# A nanobody against the helical face of a DUF1844 protein

This site asks a binder to cover greasy methionine, valine and tyrosine side chains while satisfying the acids and lysines interspersed with them, so neighbouring parts of one loop can face quite different chemistry. The target is a bacterial DUF1844 domain-containing protein, possibly just one domain of it. All structures and changes in binding here are computed, not measured.

Target: MDAKEEVLNREKESEENSKKRESENQIPPLKMSFSLFISSLGMQALMHLGEIVNPLTNKKEQDLKQAKQTIDILEILEQKTKGNLDKDEEQMLKNLLYEVMMKYVEKNK

Starting nanobody: QVQLQESGGGLVQAGGSLRLSCAASGSNFRRDLMGWYRQAPGKQREFVAISKFELKAYAGSVKGRFTISRDNAKNTVYLQMNSLEPEDTAVYYCNVDIDGDQYWGQGTQVTVSA

The predicted pose of the binder on its target:
């Protein structure tokens, strides 16, 4: 095996290893965070408010009792996490609560 | 037994002010969502303002003119209405939401003359 072929094989292996790492990093395992957790609860509230499709039934369905329960969970989290959130987490939770509560009260007739 | 009693409605000229009160009894609602809704003749009842803990929120049509407040010691919620317009004419209802169940007062008439 001559020296040129050996160098090309190393470069090819290095490129393939880089592509493997990039491919593995492109779809990393979902890391649970507080922001992701409250976002999922916000989406649940929006689903019960009929604002987004329920993925299990593939329909927009409104259940204001379940929406309120989910909103109350978010409020419990806000109260219990006071003083322990970074600025972005605190602002995100505040904005999310405001949005889902406003949609909730607007649907009360 | 949950009971809500509104007061403070009446007739006022455009640009004027009124303060509505809602006295609640039958339970302590310190932690419950309370608010004001209104219904004009021939229209659906609409949200006006809500209060729960630090959260206060308003319908777009009243934001900047109306202010909701609470006195937890009196178990009472207030609606200060400033810069009133004829379009604010409605029956105003106090509401408490306990775990998704709605409780309403009898309403108080607010009439804003041009």
């Amino acid at each position: 095996m001559d020296a040129k072929e050996e160098v090309l094989n190393r470069e090819k292996e290095s490129e393939e290893n880089s592509k493997k790492r990039e491919s593995e990093n492109q779809i990393p395992p979902l890391k649970m965070s507080f922001s992701l957790f409250i976002s999922s609860l916000g989406m649940q509230a929006l689903m019960h408010l009929g604002e987004i499709v329920n993925p299990l039934t593939n329909k927009k369905e409104q259940d204001l009792k379940q929406a309120k329960q989910t909103i109350d969970i978010l409020e419990i989290l806000e109260q219990k996490t006071k003083g322990n959130l970074d600025k972005d987490e605190e602002q995100m939770l505040k904005n999310l609560l405001y949005e889902v509560m406003m949609k909730y009260v607007e649907k009360n007739k | 037994q949950v009971q809500l009693q509104e007061s403070g409605g009446g007739l006022v000229q455009a640009g004027g002010s009124l303060r509505l009160s809602c006295a609640a009894s039958g339970s302590n609602f310190r932690r419950d969502l309370m608010g004001w809704y209104r219904q004009a003749p021939g229209k659906q009842r609409e949200f006006v303002a809500i209060s729960k803990f630090e959260l206060k929120a308003y319908a777009g049509s009243v934001k900047g003119r109306f202010t909701i407040s609470r006195d937890n010691a009196k178990n009472t919620v207030y609606l200060q209405m400033n810069s009133l317009e004829p379009e604010d004419t409605a029956v105003y209802y106090c509401n408490v939401d306990i775990d998704g169940d709605q409780y309403w007062g009898q309403g108080t008439q607010v009439t804003v003359s041009a």

Numbering is sequential along each chain, without an antibody scheme. Mutations are always in the nanobody, and each design is compared with the parent sequence, the best so far.

Initially, the nanobody's CDR2 and framework F47 cover target Y98, M101, M102 and V105. CDR2 also reaches the acids around target E75, while CDR3 meets target K65, K68, Y104 and N108.

## Across the CDR2 and CDR3 contacts

Should L55F/Y58P/D97Y be adopted, the target is predicted to be held far more weakly. In the parent, L55 lies against target Y98 and M101, Y58 grazes target M102, and D97 forms a salt bridge to target K68 and a hydrogen bond to target Y104. Tyrosine cannot replace that charge, but the variant has no reliable pose, so blame is hard to assign.

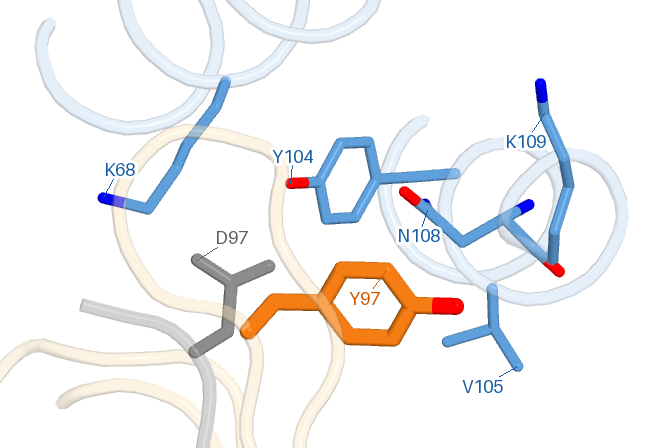
D97Y near target K68, Y104 and N108, with the old side chain gray, the new one orange and target residues blue. Dashes in these pictures mark polar contacts in a single prediction; the text goes by what most predictions agree on, which may be fewer bonds.

On this prediction, G100L/D101W/Q102A would make binding much weaker, and the complex becomes uncertain. These CDR3 mutations remove the acid paired with target K65 and the amide bonded to target Y104, while replacing a flexible glycine. The result is probably too greasy for this polar patch.

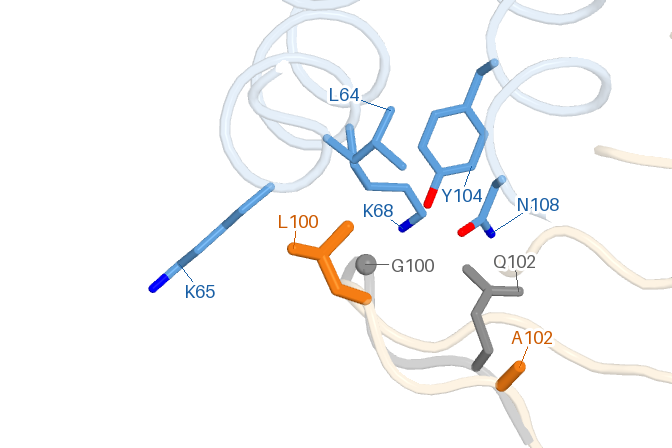
G100L and Q102A with target K65, K68, Y104 and N108.

Our model suggests that K52G/F53Y/L55R leaves recognition about the same. Glycine surrenders salt bridges to target D72 and E75, but Y53 makes a backbone hydrogen bond with E75. R55 trades target Y98 for a salt bridge to target E78, its long arm still lying against target M101. Gains and losses seem to cancel, and the parent stays.

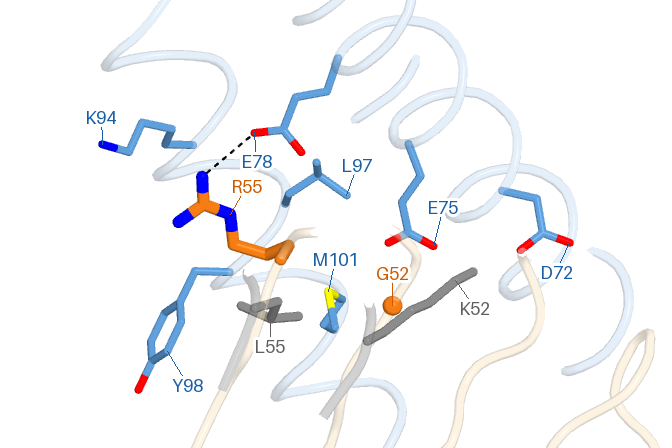
L55R and K52G among target D72, E75, E78, Y98 and M101.

With L33H/I50T/F53E, the target is expected to be held much more loosely, in no dependable orientation. L33 in CDR1 and I50 in CDR2 both rest on target M101 in the parent. Making them polar plausibly weakens that cover, while E53 would bring an acid near target E75.

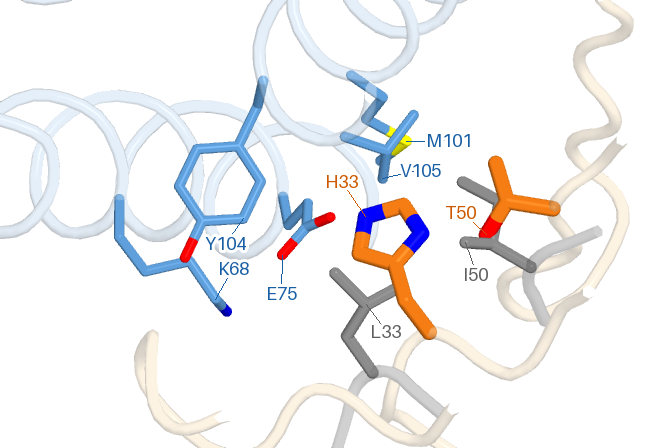
L33H and I50T beside target M101, Y104 and V105.

K56Y/D97I/G100L would make predicted binding far weaker, again without a trustworthy pose. K56 and G100 only brush the target in the parent, so the clearest loss is D97's bonding to target K68 and Y104, though added bulk could also matter.

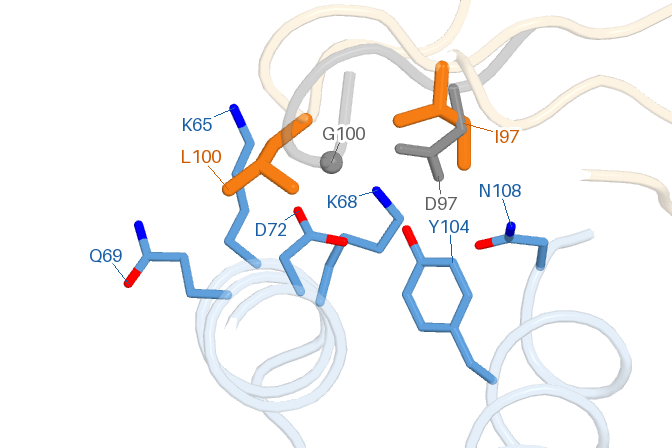
G100L and D97I, laid onto the parent's pose, near target K65, K68 and Y104.

## Position 53 and the target's glutamate face

Our model suggests that F53L enhances recognition. Phenylalanine scarcely reaches target E75 and Q79, whereas leucine settles against both, presumably fitting their aliphatic stems better. Nanobody K52 loses its salt bridge to target D72, yet this lone mutation wins out and enters the parent sequence.

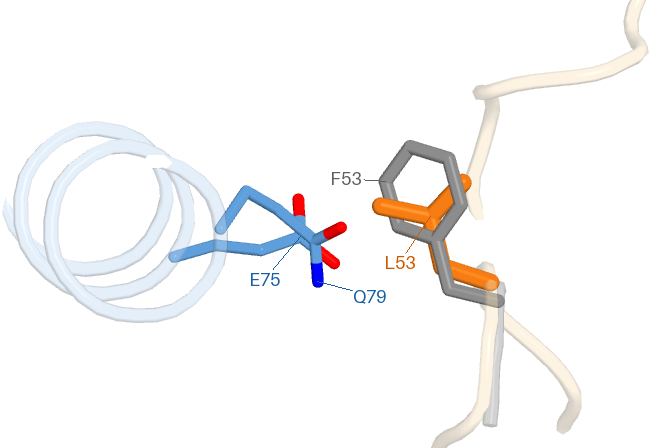
F53L beside target E75 and Q79.

## Around target K68 and Y104

Should I50P/D97E/D101E be adopted, the computed hold on the target is far weaker, with no settled pose. Both acids keep their charge but lengthen, which may misalign them with target K68 and K65. Alternatively, proline may distort the strand where I50 meets target V105.

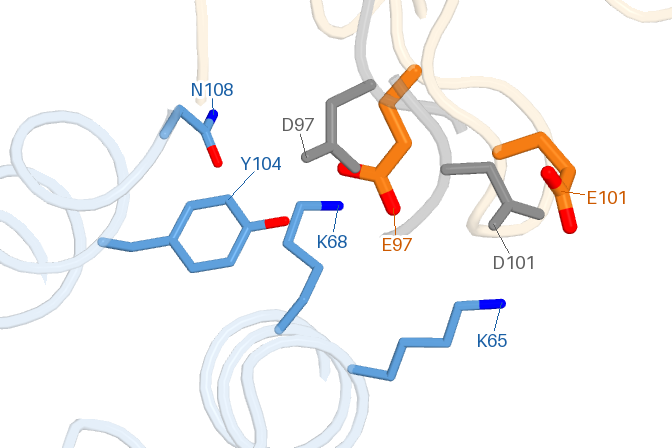
D97E and D101E, laid onto the parent's pose, with target K65, K68 and Y104.

On this prediction, L33Y/A57F/D97L would weaken binding greatly. Larger rings replace L33, against target K68, M101 and Y104, and A57, against target Y98, while D97's polar bonds become impossible. Crowding is plausible, but no credible pose is available to confirm it.

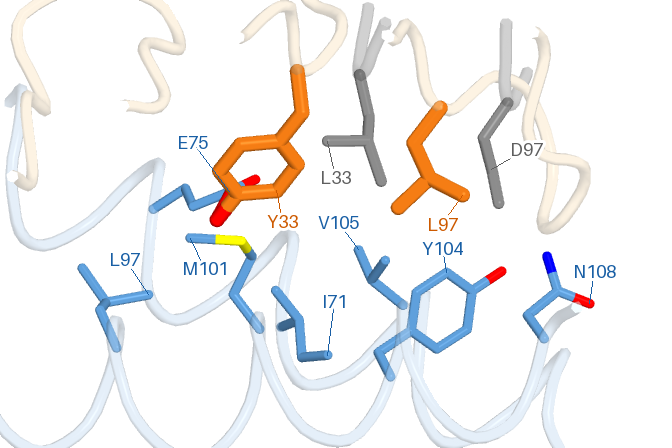
L33Y and D97L near target M101, Y104 and V105.

## The acidic stretch and its neighbours

Our model suggests that K52S/K56I/D99N improves recognition. Serine replaces lysine's salt bridge to target E75 with a hydrogen bond, and nanobody residues 53 and 54 gain backbone hydrogen bonds with the same glutamate, as though the loop can now sit closer. N99 removes a negative charge near target D72, while I56 makes no lasting contact. All three are carried forward.

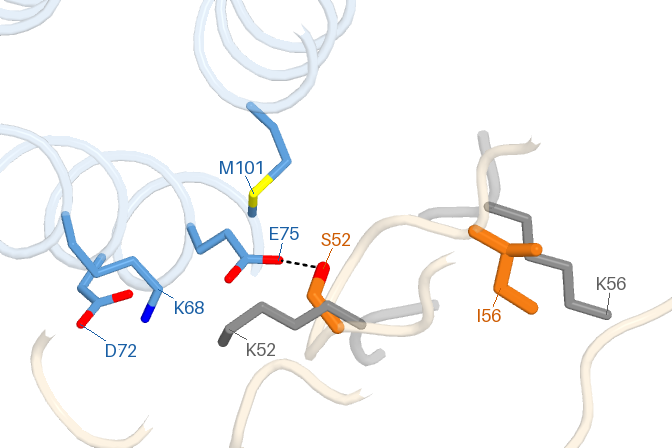
K52S and K56I with target K68, D72, E75 and M101.

With L33A/E54R/Q102N, the target is predicted to be held much more tightly. E54 paired with target K82 but sat close to target E78; arginine reverses this, forming a salt bridge to E78 at the price of lying near K82. A33 gives up most of leucine's contacts, N102 preserves hydrogen bonds to target Y104 and N108, and N99 now rests on target Q69. The charge reversal is an attractive explanation, though it is not isolated. The trio joins the parent sequence.

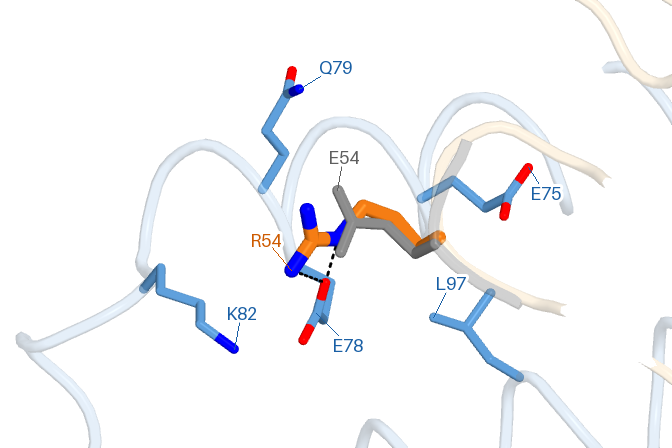
E54R among target E75, E78, Q79 and K82.

On this prediction, L55D would make binding far weaker. Leucine's packing on target Y98 and M101 disappears, the new carboxylate sits near target E75 and E78, and nanobody R54 loses its grip on E75. Since arginine was tolerated here in an earlier combination, the likely problem is a short, negative side chain that repels the acids and leaves the methionine uncovered.

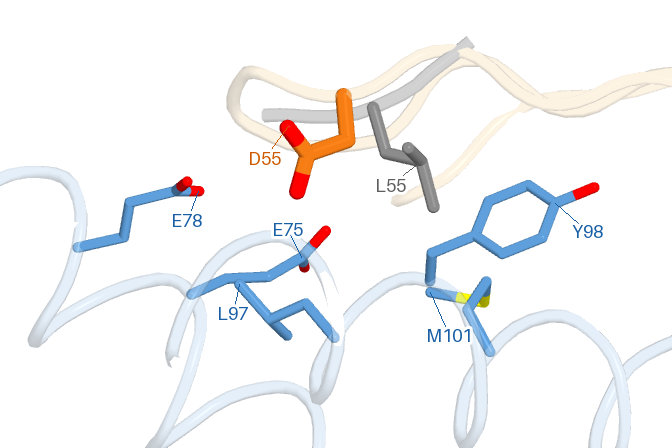
L55D with target E75, E78, Y98 and M101.

Our model suggests that L55Y/D97G/D101M severely hinders recognition, leaving the pose unresolved. CDR3 loses both acids that pair with target K68 and K65. Tyrosine may also fit poorly against target Y98 and M101, but its effect cannot be separated.

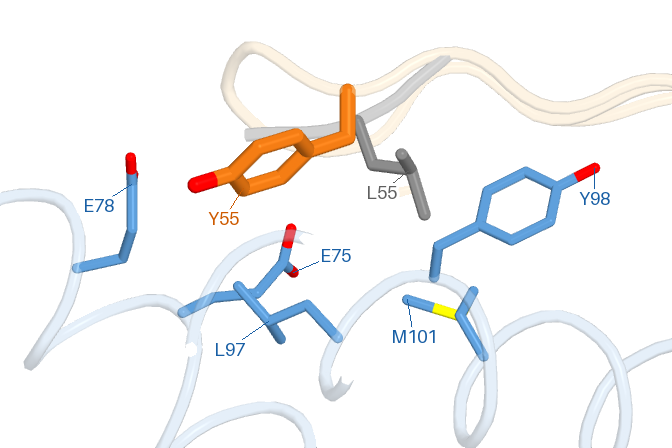
L55Y, laid onto the parent's pose, near target L97, Y98 and M101.

## The polar contacts of the three loops

Should Y58F/N99H/N102S be adopted, the target is expected to be held more weakly. F58 grazes target M102 just as tyrosine did, and H99 exchanges packing on target Q69 for a backbone hydrogen bond. The shorter S102 keeps target N108 but loses target Y104, and D97's salt bridge to target K68 breaks. New contacts with N108 apparently fail to compensate.

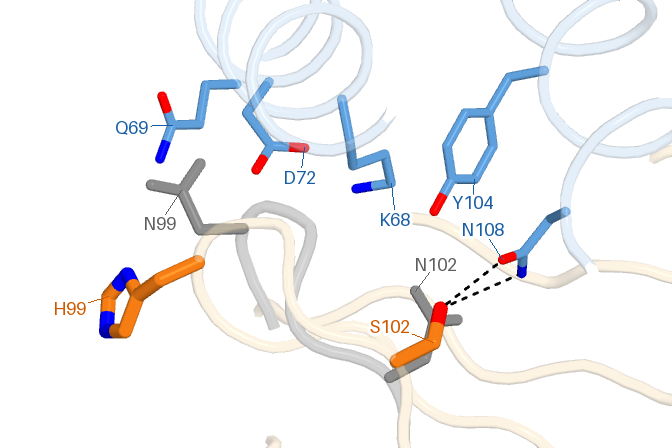
N99H and N102S with target Q69, Y104 and N108.

L53F/R54E/G100V would make modelled binding weaker. F53 still lies against target E75 and Q79, but E54 regains target K82 while losing arginine's contacts with E75 and facing target E78 with like charge. V100 touches target K65 and Q69, yet D97 again loses its salt bridge. This fits a preference for arginine at 54 without proving it.

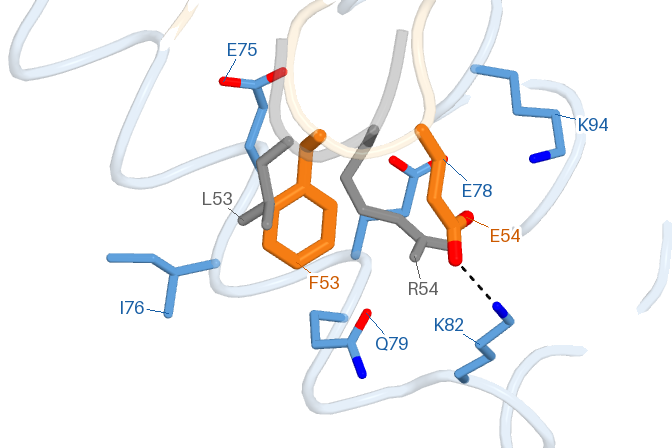
R54E and L53F near target E75, E78, Q79 and K82.

Our model suggests that S52H/L53T/R54K hinders recognition. H52 packs against target E75 and M101 in place of serine's hydrogen bond, while T53 bonds to E75 but loses target Q79. K54 misses target E78 and lies against the like-charged target K82, so positive charge alone seems insufficient at this position.

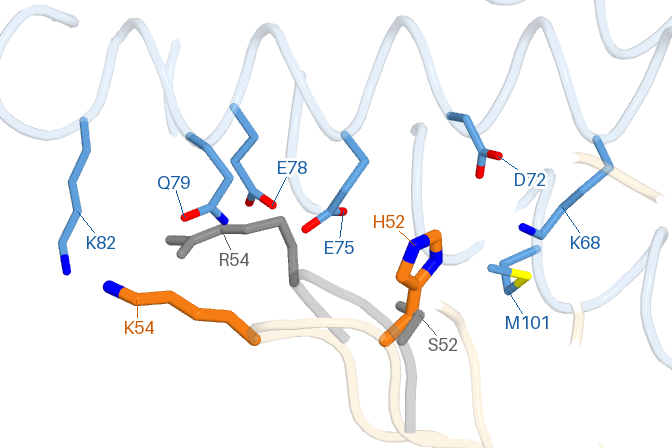
R54K and S52H with target E75, E78, K82 and M101.

With R31D/A33K/S52T, the predicted hold on the target is much weaker. D31 loses arginine's hydrogen bond to target Q79. K33 forms salt bridges to target D72 and E75 but presses against the like-charged target K68. Although T52 retains its bond to E75, L53 and R54 both lose contacts there, suggesting that the new salt bridges come at CDR2's expense.

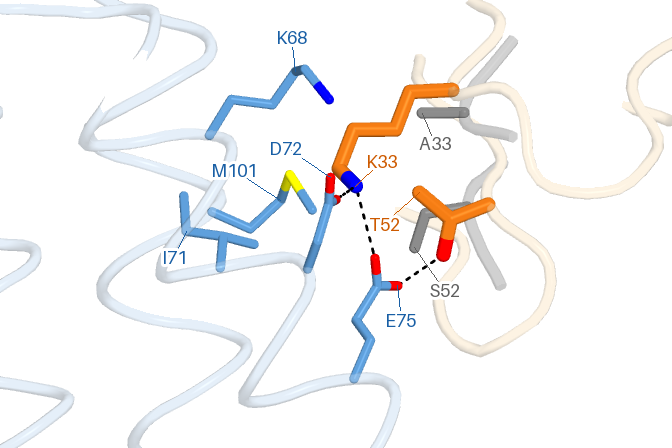
A33K and S52T among target K68, D72, E75 and M101.

## What the target asks of a binder

The best design carries L33A/K52S/F53L/E54R/K56I/D99N/Q102N. It is predicted to bind far better than the start, with a confidently modelled interface.

Final nanobody: QVQLQESGGGLVQAGGSLRLSCAASGSNFRRDAMGWYRQAPGKQREFVAISSLRLIAYAGSVKGRFTISRDNAKNTVYLQMNSLEPEDTAVYYCNVDINGDNYWGQGTQVTVSA

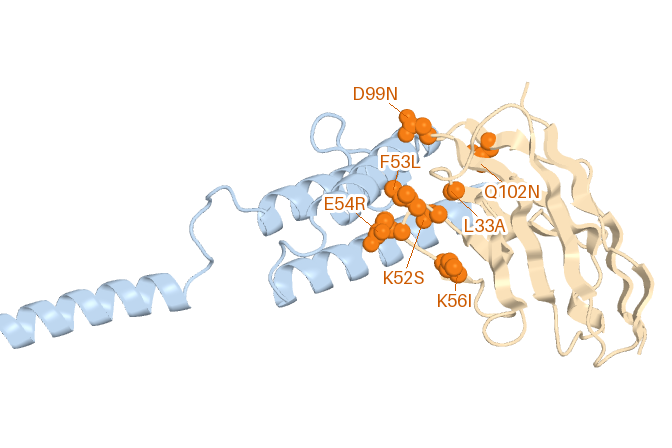
The final complex, with the target pale blue, the nanobody pale orange and side chains that differ from the start as orange spheres.

Over target Y98, M101, M102 and V105, the predictions favor hydrophobic cover from nanobody F47, I50, L55 and A57. Along target E75, E78 and Q79, they favor a small hydrogen-bonding side chain at 52, leucine at 53 and arginine at 54, with R31 reaching Q79.

In CDR3, they favor aspartates at 97 and 101 for target K68 and K65, a neutral amide at 99 near target D72, and another at 102 for target Y104 and N108, the latter shared with framework Y37. Every design that replaces D97 loses a reliable pose, although each carries other mutations too.

The predictions argue most directly against aspartate at 55. Less certainly, because these changes come in combinations, they discourage rings or lysine at 33, where alanine serves, and greasy replacements for the CDR3 acids.